Q: A tyrosine flanked by two aspartates sits in a loop of this target. What is the protein, and how should I read the mutations in an antibody Fv designed against it?

Target sequence: MARYLLDTNIVLAYQFRPDTLDKNTAELLYDYDNQLYVSTVSIQELIHLHKREKIETDWKKPEDILPAIDATFEILPVKKEHLMTYSKLSAAKSHNDPNDHLIISQAITERITLVSMDREFRHYTKQKLSFIFSS

Starting Fv: VH: QVQLVQSGAEVKKPGSSVKVSCKASGYDDDVAVDSWVRQAPGQGLEWMGRIFPEDGRTNYAQKFQGRVTITADKSTSTAYMELSSLRSEDTAVYYCARRLLKKEKKTKEFYWGQGTTVTVSS VL: QSVLTQPPSASGTPGQRVTISCSGSSSPYIFGRFNWYQQLPGTAPKLLIYDDNKRPRGVPDRFSGSKSGTSASLAISGLQSEDEADYYCAAPTRVGKQLVFGGGIKLTVL

The two are predicted to dock like this:
Amino acid sequence: MARYLLDTNIVLAYQFRPDTLDKNTAELLYDYDNQLYVSTVSIQELIHLHKREKIETDWKKPEDILPAIDATFEILPVKKEHLMTYSKLSAAKSHNDPNDHLIISQAITERITLVSMDREFRHYTKQKLSFIFSS
Amino acid sequence: QVQLVQSGAEVKKPGSSVKVSCKASGYDDDVAVDSWVRQAPGQGLEWMGRIFPEDGRTNYAQKFQGRVTITADKSTSTAYMELSSLRSEDTAVYYCARRLLKKEKKTKEFYWGQGTTVTVSS
Amino acid sequence: QSVLTQPPSASGTPGQRVTISCSGSSSPYIFGRFNWYQQLPGTAPKLLIYDDNKRPRGVPDRFSGSKSGTSASLAISGLQSEDEADYYCAAPTRVGKQLVFGGGIKLTVL
């Protein structure tokens, strides 16, 4: 059994486009014995994108998102320990998204493996991030 | 080899609670998920819930939400299932099941307890 | 209400091949991998197939599993009298962090 923290794009693929997940990612995510976490930062992003009609989903209203995520995933709230890690995190060159930095900091603090389609996260493995890139 | 030994049979009155234990032996430090399944007389298997002992997170079947509590004591390798507000329909054999992930082999081992009969009668 | 439907019974003769079905409903939809369990009379269930088609140690290769969409099949070749048992499929659902069992099927060997 392993624990994985999923970014926004992995959540959308898992929920609505499972055929787009690469084989290795699908094997991790379809294993019922693994724990799948979604950050409250990612939930906020999903709500924001839904309000702006930037994502294709079966969710009819933005307020449907949190209950749907909670039904499928474990929610990982931001805690003060995550913020302490965030304050110490050295940002990689050209990686400026503070939401990504916070999610990275949560993964480091909790010792959870981050799964993402964004290859910029590989730059944080020197700072103790466990990371799986999903192509 | 892992062996799961459950606590003994219980007879309970309606409205009371029962707590069934499940002690694992014969393994050390493998990652585990503890699940609880029951089977009423002449009926099929019914999933009740699971616990991840490493961090204590649980998931419960909707039917049992609010009546079931699953806990684990990692130091004694023992899991517990408590069912409250018992009714005659809760008469069943209660099983624990444990799933282990072996490290680099990426294999799963799956073990069941012997079952605990709980009878609820007035 | 069962989201995994199995016929209540099946039968076969020794030496034959039998296929046991497990049909997933479209709502809530099944999402993930199927396990199969064998339950001999008066005993705890035993894992027979995991992750759709994998056999744990000690399970003979005459047992095989397959999956198609939200449905699964267990095939037993070279049927033997000791295969007379109840068989259950199980799989996770996409919502509710739930595992569900099929209703079970009693296999009789004639």

A: It is a putative nucleic acid-binding protein with a PIN domain, from unclassified Bacteroidales. All structures here are computer models, and the effects on binding are predicted from them, not measured. HC and LC mark the antibody's heavy and light chains, and residues without either label belong to the target. Numbering is sequential along each chain.

Q: What happens with HC Phe52→Met and HC Leu101→Phe?

A: The step is predicted to be neutral, so the starting design stays. In CDR-H2, HC Met52 lies against Met1 and Gln35 as the phenylalanine does. The ring at HC 101 only grazes Met1, where leucine makes fuller contact.

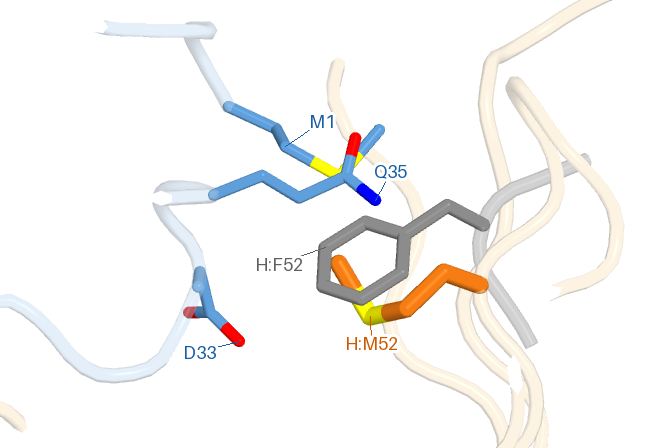
HC Phe52→Met beside Met1, Asp33 and Gln35, with the old side chain gray, the new one orange and target residues blue. The close-ups each come from a single predicted structure, whose polar contacts are dashed; the text follows the consensus of the predictions, so the two can differ.

Q: How about LC Gly96→Ile with LC Lys97→Asn?

A: That pair is computed to be unfavorable and is dropped. Both original CDR-L3 residues form backbone hydrogen bonds with Ala71, and the lysine also lies along Thr72 and Phe73 and makes a salt bridge with Glu74. The variant cannot be placed reliably on the target, so its contacts are unknown.

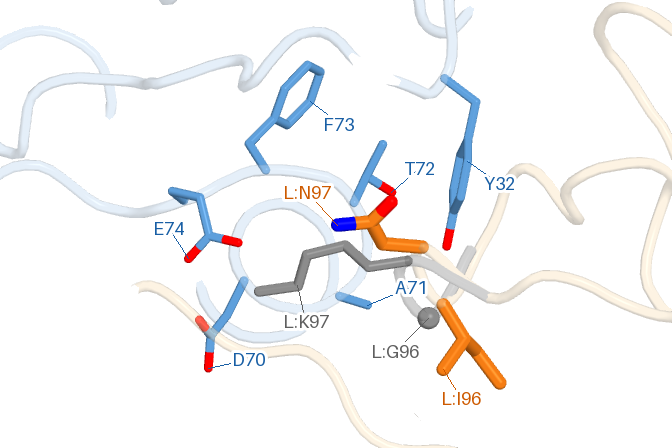
LC Gly96→Ile and LC Lys97→Asn overlaid on the earlier pose, near Tyr32 and Asp70 through Glu74.

Q: And HC Arg99→Ser with LC Pro92→Ile?

A: Predicted binding hardly changes, and neither is kept. Serine gives up the arginine's salt bridge with Asp33, while isoleucine rests on Tyr32 as proline does. The light chain loses hydrogen bonds around Ala71 but gains contacts with Tyr14, Gln15 and Asp19, which may compensate.

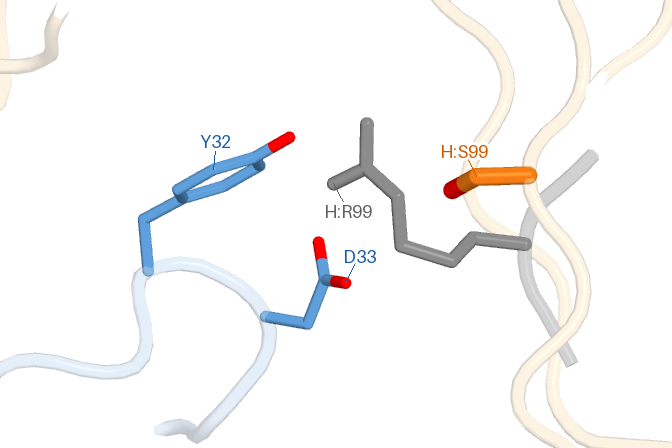
HC Arg99→Ser next to Tyr32 and Asp33.

Q: What do HC Arg50→Phe and LC Gly96→Phe do?

A: Their predicted effect is negative, so the starting design stands. HC Arg50 leans on Tyr32 and hydrogen-bonds to its backbone, whereas phenylalanine scarcely reaches it. At LC 96, packing against Ala71 replaces a backbone hydrogen bond. Either change could be responsible.

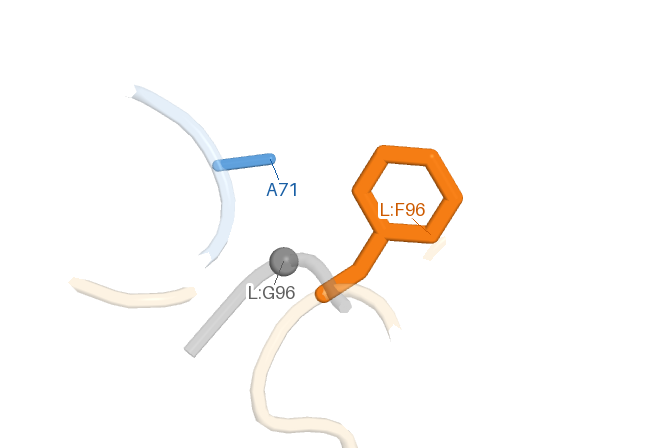
LC Gly96→Phe beside Ala71.

Q: What comes of HC Phe52→Leu and HC Lys108→Ala?

A: They are predicted to be harmful and are discarded. Leucine loses the ring's contact with Met1 and only brushes Gln35. Alanine removes the lysine's salt bridges with Asp31 and Asp33, probably leaving that acidic loop less well matched.

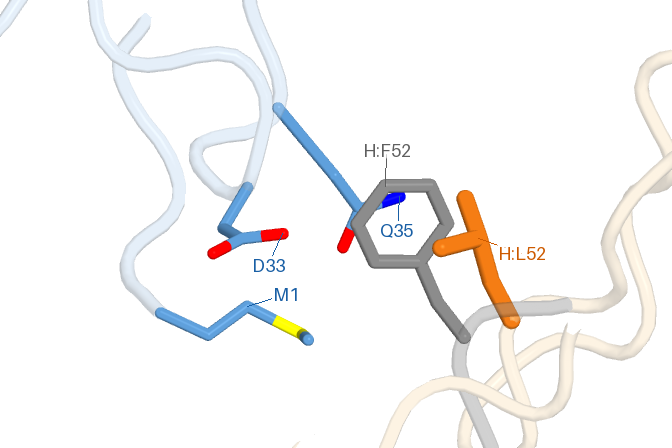
HC Phe52→Leu with Met1, Asp33 and Gln35.

Q: Suppose HC Arg99→Ser comes with LC Arg94→Lys.

A: This is predicted to be harmless but no improvement, and it is not carried forward. The HC 99 salt bridge with Asp33 disappears again. LC Lys94 keeps the backbone bond to Thr72 and adds packing and hydrogen bonds at Tyr14 and Gln15, perhaps offsetting the loss.

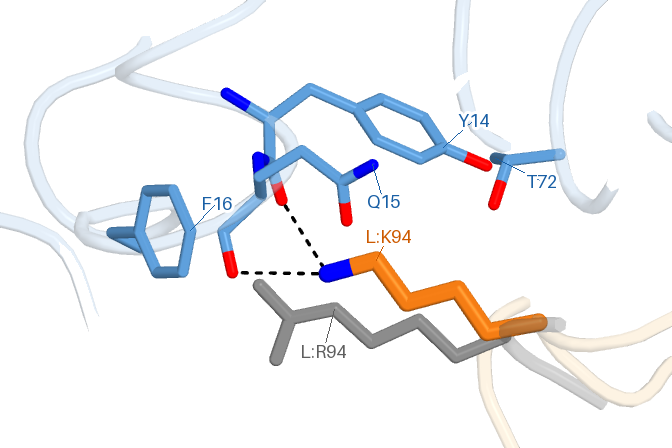
LC Arg94→Lys near Tyr14, Gln15 and Thr72.

Q: What about HC Asp55→His and HC Leu101→Trp?

A: The computed effect is about nil, so the starting design remains. Histidine trades the aspartate's faint contact with Gln35 and Tyr37 for packing against Arg3. Tryptophan meets Met1 just as leucine does, with no evident return on its bulk.

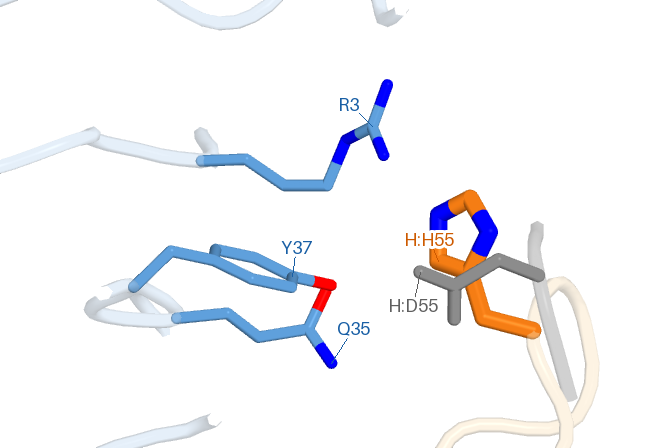
HC Asp55→His among Arg3, Gln35 and Tyr37.

Q: How do HC Phe52→Val and LC Lys97→His fare?

A: They are computed to be neutral and are left behind. Valine loses Met1 and Gln35, and histidine retains only Thr72 from the lysine's network. The antibody shifts, however, so that HC Arg50 leaves Tyr32 while LC Arg94 bonds to the backbones of Leu29 and Asp31. The new pose may make up for the losses.

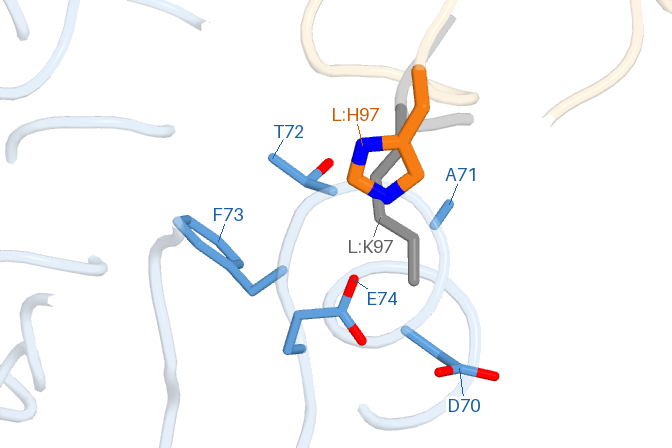
LC Lys97→His along the stretch from Asp70 to Glu74.

Q: What follows from HC Lys103→Glu and LC Arg33→Leu?

A: The pair is predicted to be helpful, giving a new best design so far. HC Lys103 has no stable partner, but glutamate hydrogen-bonds to the backbone of Met1. In CDR-L1, arginine only skims the helix around Glu27, whereas leucine settles against Tyr30 and Asp31. HC Leu101 also gains contact with Asp33, though CDR-L3 loses backbone bonds to Ala71 and Thr72. Both mutations add contacts, so neither can take sole credit.

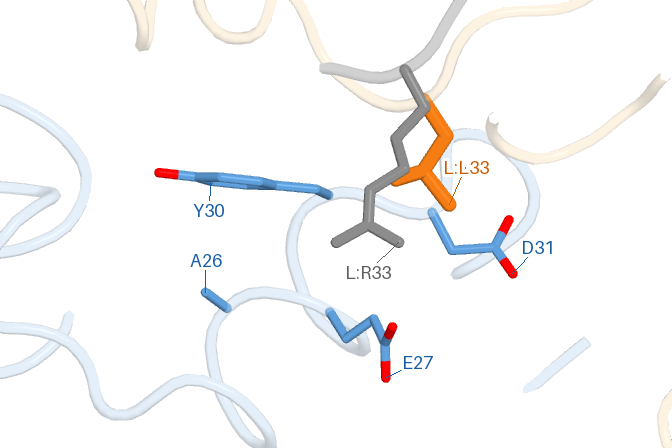
LC Arg33→Leu by Ala26, Glu27, Tyr30 and Asp31.

Q: On that design, what do LC Lys97→Thr and LC Leu99→Val do?

A: The predicted effect is negative, and both are dropped. In this design LC Lys97 lies against Thr72 and Phe73 and bonds through its backbone to Tyr32, which LC Leu99 also touches. Neither replacement holds a lasting contact, suggesting that these shorter, branched side chains lack the reach.

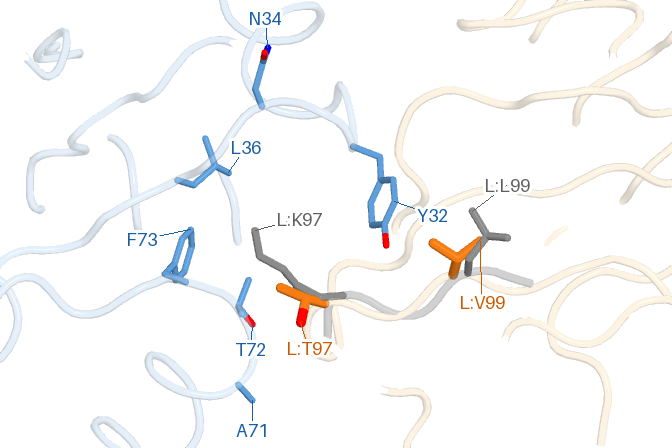
LC Lys97→Thr and LC Leu99→Val near Tyr32, Thr72 and Phe73.

Q: And HC Arg50→Leu with LC Lys97→Arg?

A: This step is computed to be favorable, and both mutations join the best design so far. Leucine still packs against Tyr32 but gives up the hydrogen bond to its backbone. LC Arg97 now bonds to the backbones of Tyr32 and Asn34 and lies against Tyr32, Leu36 and Thr72. The two may be complementary, with the new arginine taking over the polar role of the old one.

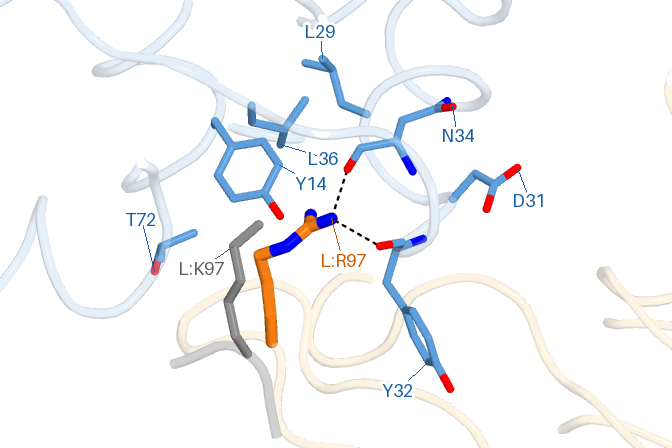
LC Lys97→Arg with Tyr32, Asn34, Leu36 and Thr72.

Q: What is the result of HC Glu103→Ile and LC Leu33→His?

A: It is computed to be unfavorable, so glutamate and leucine stay. An isoleucine side chain cannot hydrogen-bond to Met1, and histidine keeps Tyr30 but loses Asp31. New contacts from LC Phe31 to Tyr14 and Tyr30 apparently do not cover the cost.

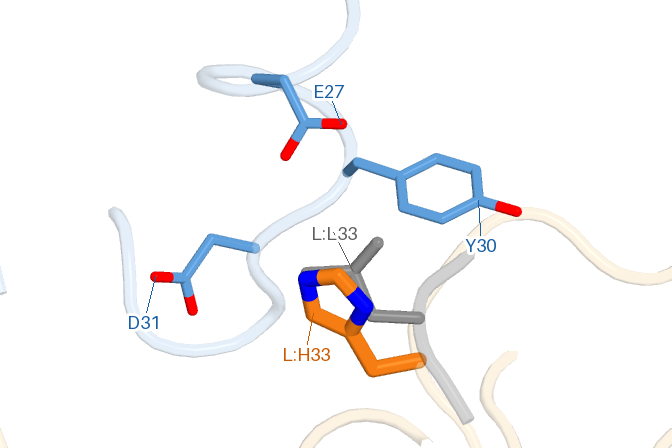
LC Leu33→His beside Glu27, Tyr30 and Asp31.

Q: How about LC Arg94→Lys with LC Gly96→Pro?

A: The predicted effect is strongly negative, and the pair is rejected. In the best design so far, LC Arg94 lies against Tyr14, Pro18 and Tyr30. Lysine keeps Tyr14 but exchanges the others for Gln15. Proline touches Ala71 and loses the glycine's backbone bond to Thr72, while LC Arg97 loses its bond to the Tyr32 backbone. Proline's rigidity and missing amide hydrogen make it a plausible cause, but this step does not isolate it.

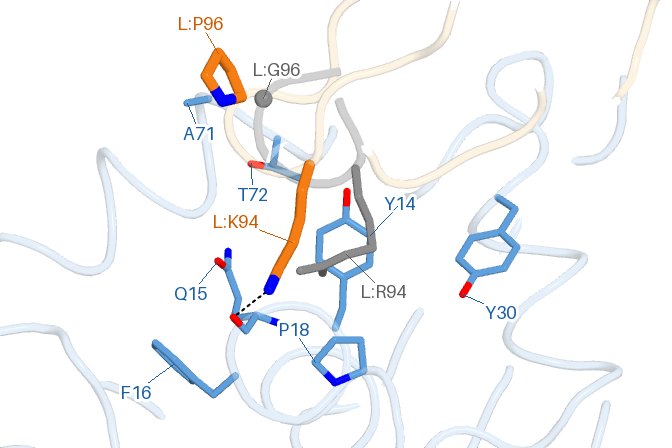
LC Arg94→Lys and LC Gly96→Pro near Tyr14, Gln15, Pro18, Tyr30, Ala71 and Thr72.

Q: What if the mutations are LC Arg94→Trp and LC Gly96→Asp?

A: They are predicted to be very harmful and are not kept. No dependable pose emerges, so contacts cannot explain the result. A bulky ring and a new charge might disturb a loop that otherwise spans Tyr14 and Thr72, but that is conjecture.

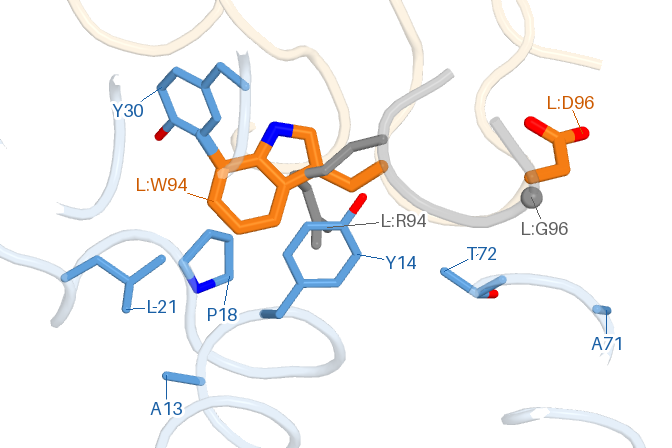
LC Arg94→Trp and LC Gly96→Asp with Tyr14, Pro18, Tyr30, Ala71 and Thr72.

Q: What happens with LC Tyr29→Phe and LC Pro92→Ala?

A: The combination is computed to be unfavorable and is set aside. Phenylalanine keeps the tyrosine's contacts with Pro18 and Asp19, alanine still meets Tyr32, and LC Arg97 even gains hydrogen bonds. Nothing in those contacts accounts for the decline.

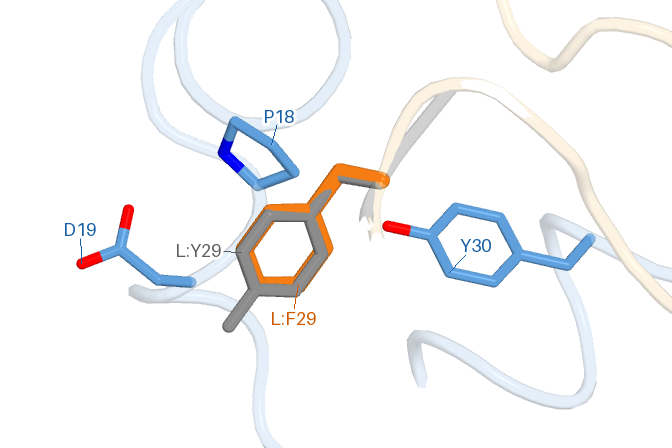
LC Tyr29→Phe next to Pro18, Asp19 and Tyr30.

Q: And LC Pro92→Ala with LC Arg94→Leu?

A: Here the predicted effect is positive, and both are kept. Alanine stays against Tyr32. Leucine loses the arginine's side-chain hydrogen bond to Tyr14 but preserves the backbone one, along with the packing against Tyr14, Pro18 and Tyr30. That ring-lined patch may suit a nonpolar side chain. Nearby, LC Ile30 replaces LC Tyr29 against Pro18, and LC Leu33 gains a backbone bond with Tyr30. Since the alanine also appears in the previous step, leucine seems the likelier contributor, though it is never tested alone.

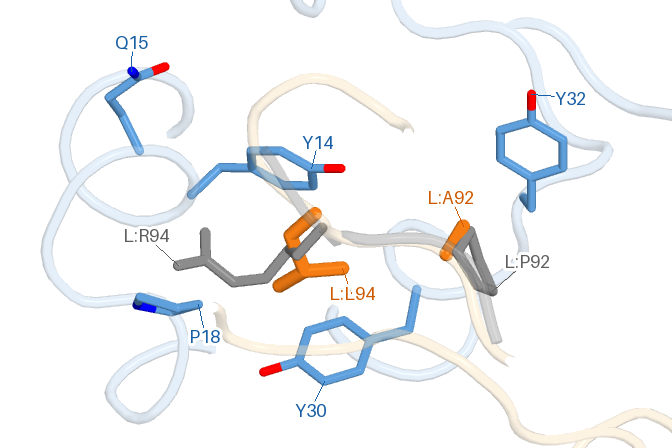
LC Arg94→Leu and LC Pro92→Ala among Tyr14, Pro18, Tyr30 and Tyr32.

Q: Which design comes out best overall?

A: It carries HC Arg50→Leu, HC Lys103→Glu, LC Arg33→Leu, LC Pro92→Ala, LC Arg94→Leu and LC Lys97→Arg. Its predicted binding is far better than the starting design's, and its interface is modelled with confidence.

Final Fv: VH: QVQLVQSGAEVKKPGSSVKVSCKASGYDDDVAVDSWVRQAPGQGLEWMGLIFPEDGRTNYAQKFQGRVTITADKSTSTAYMELSSLRSEDTAVYYCARRLLKEEKKTKEFYWGQGTTVTVSS VL: QSVLTQPPSASGTPGQRVTISCSGSSSPYIFGLFNWYQQLPGTAPKLLIYDDNKRPRGVPDRFSGSKSGTSASLAISGLQSEDEADYYCAAATLVGRQLVFGGGIKLTVL

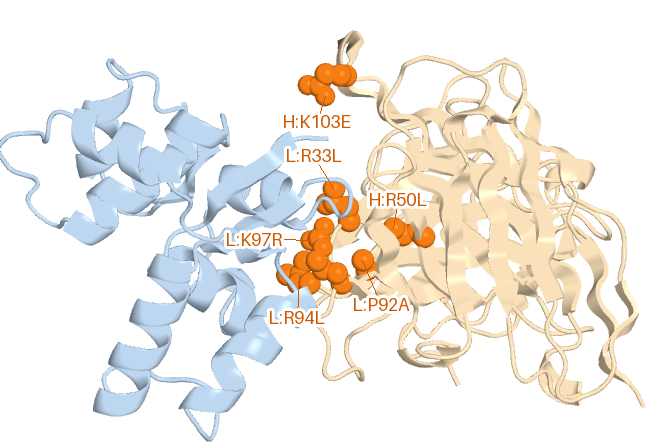
The whole final complex, with the target pale blue, the antibody pale orange and the mutated side chains as orange spheres.

Q: What does this target want from a binder?

A: The predictions favor surrounding Tyr32, with nonpolar side chains at HC 50 and LC 92 and a long hydrogen-bond donor, arginine, at LC 97 to reach the loop's backbone. They favor leucines at LC 33, against Tyr30 and Asp31, and at LC 94, against Tyr14, Pro18 and Tyr30. Met1 takes a hydrogen bond from glutamate at HC 103 and hydrophobic contact from HC 52 and HC 101, where several side chains are tolerated. Positive charges at HC 108 and HC 99 meet the aspartates flanking Tyr32, although the one at HC 99 appears dispensable.

The predictions disfavor shortening LC 97 and LC 99 together, and the step that removes HC Lys108 also fares poorly. Every step changes two residues, so these preferences are inferences. The most consistent is to keep glycine at LC 96, since every pair that replaces it is predicted to weaken binding.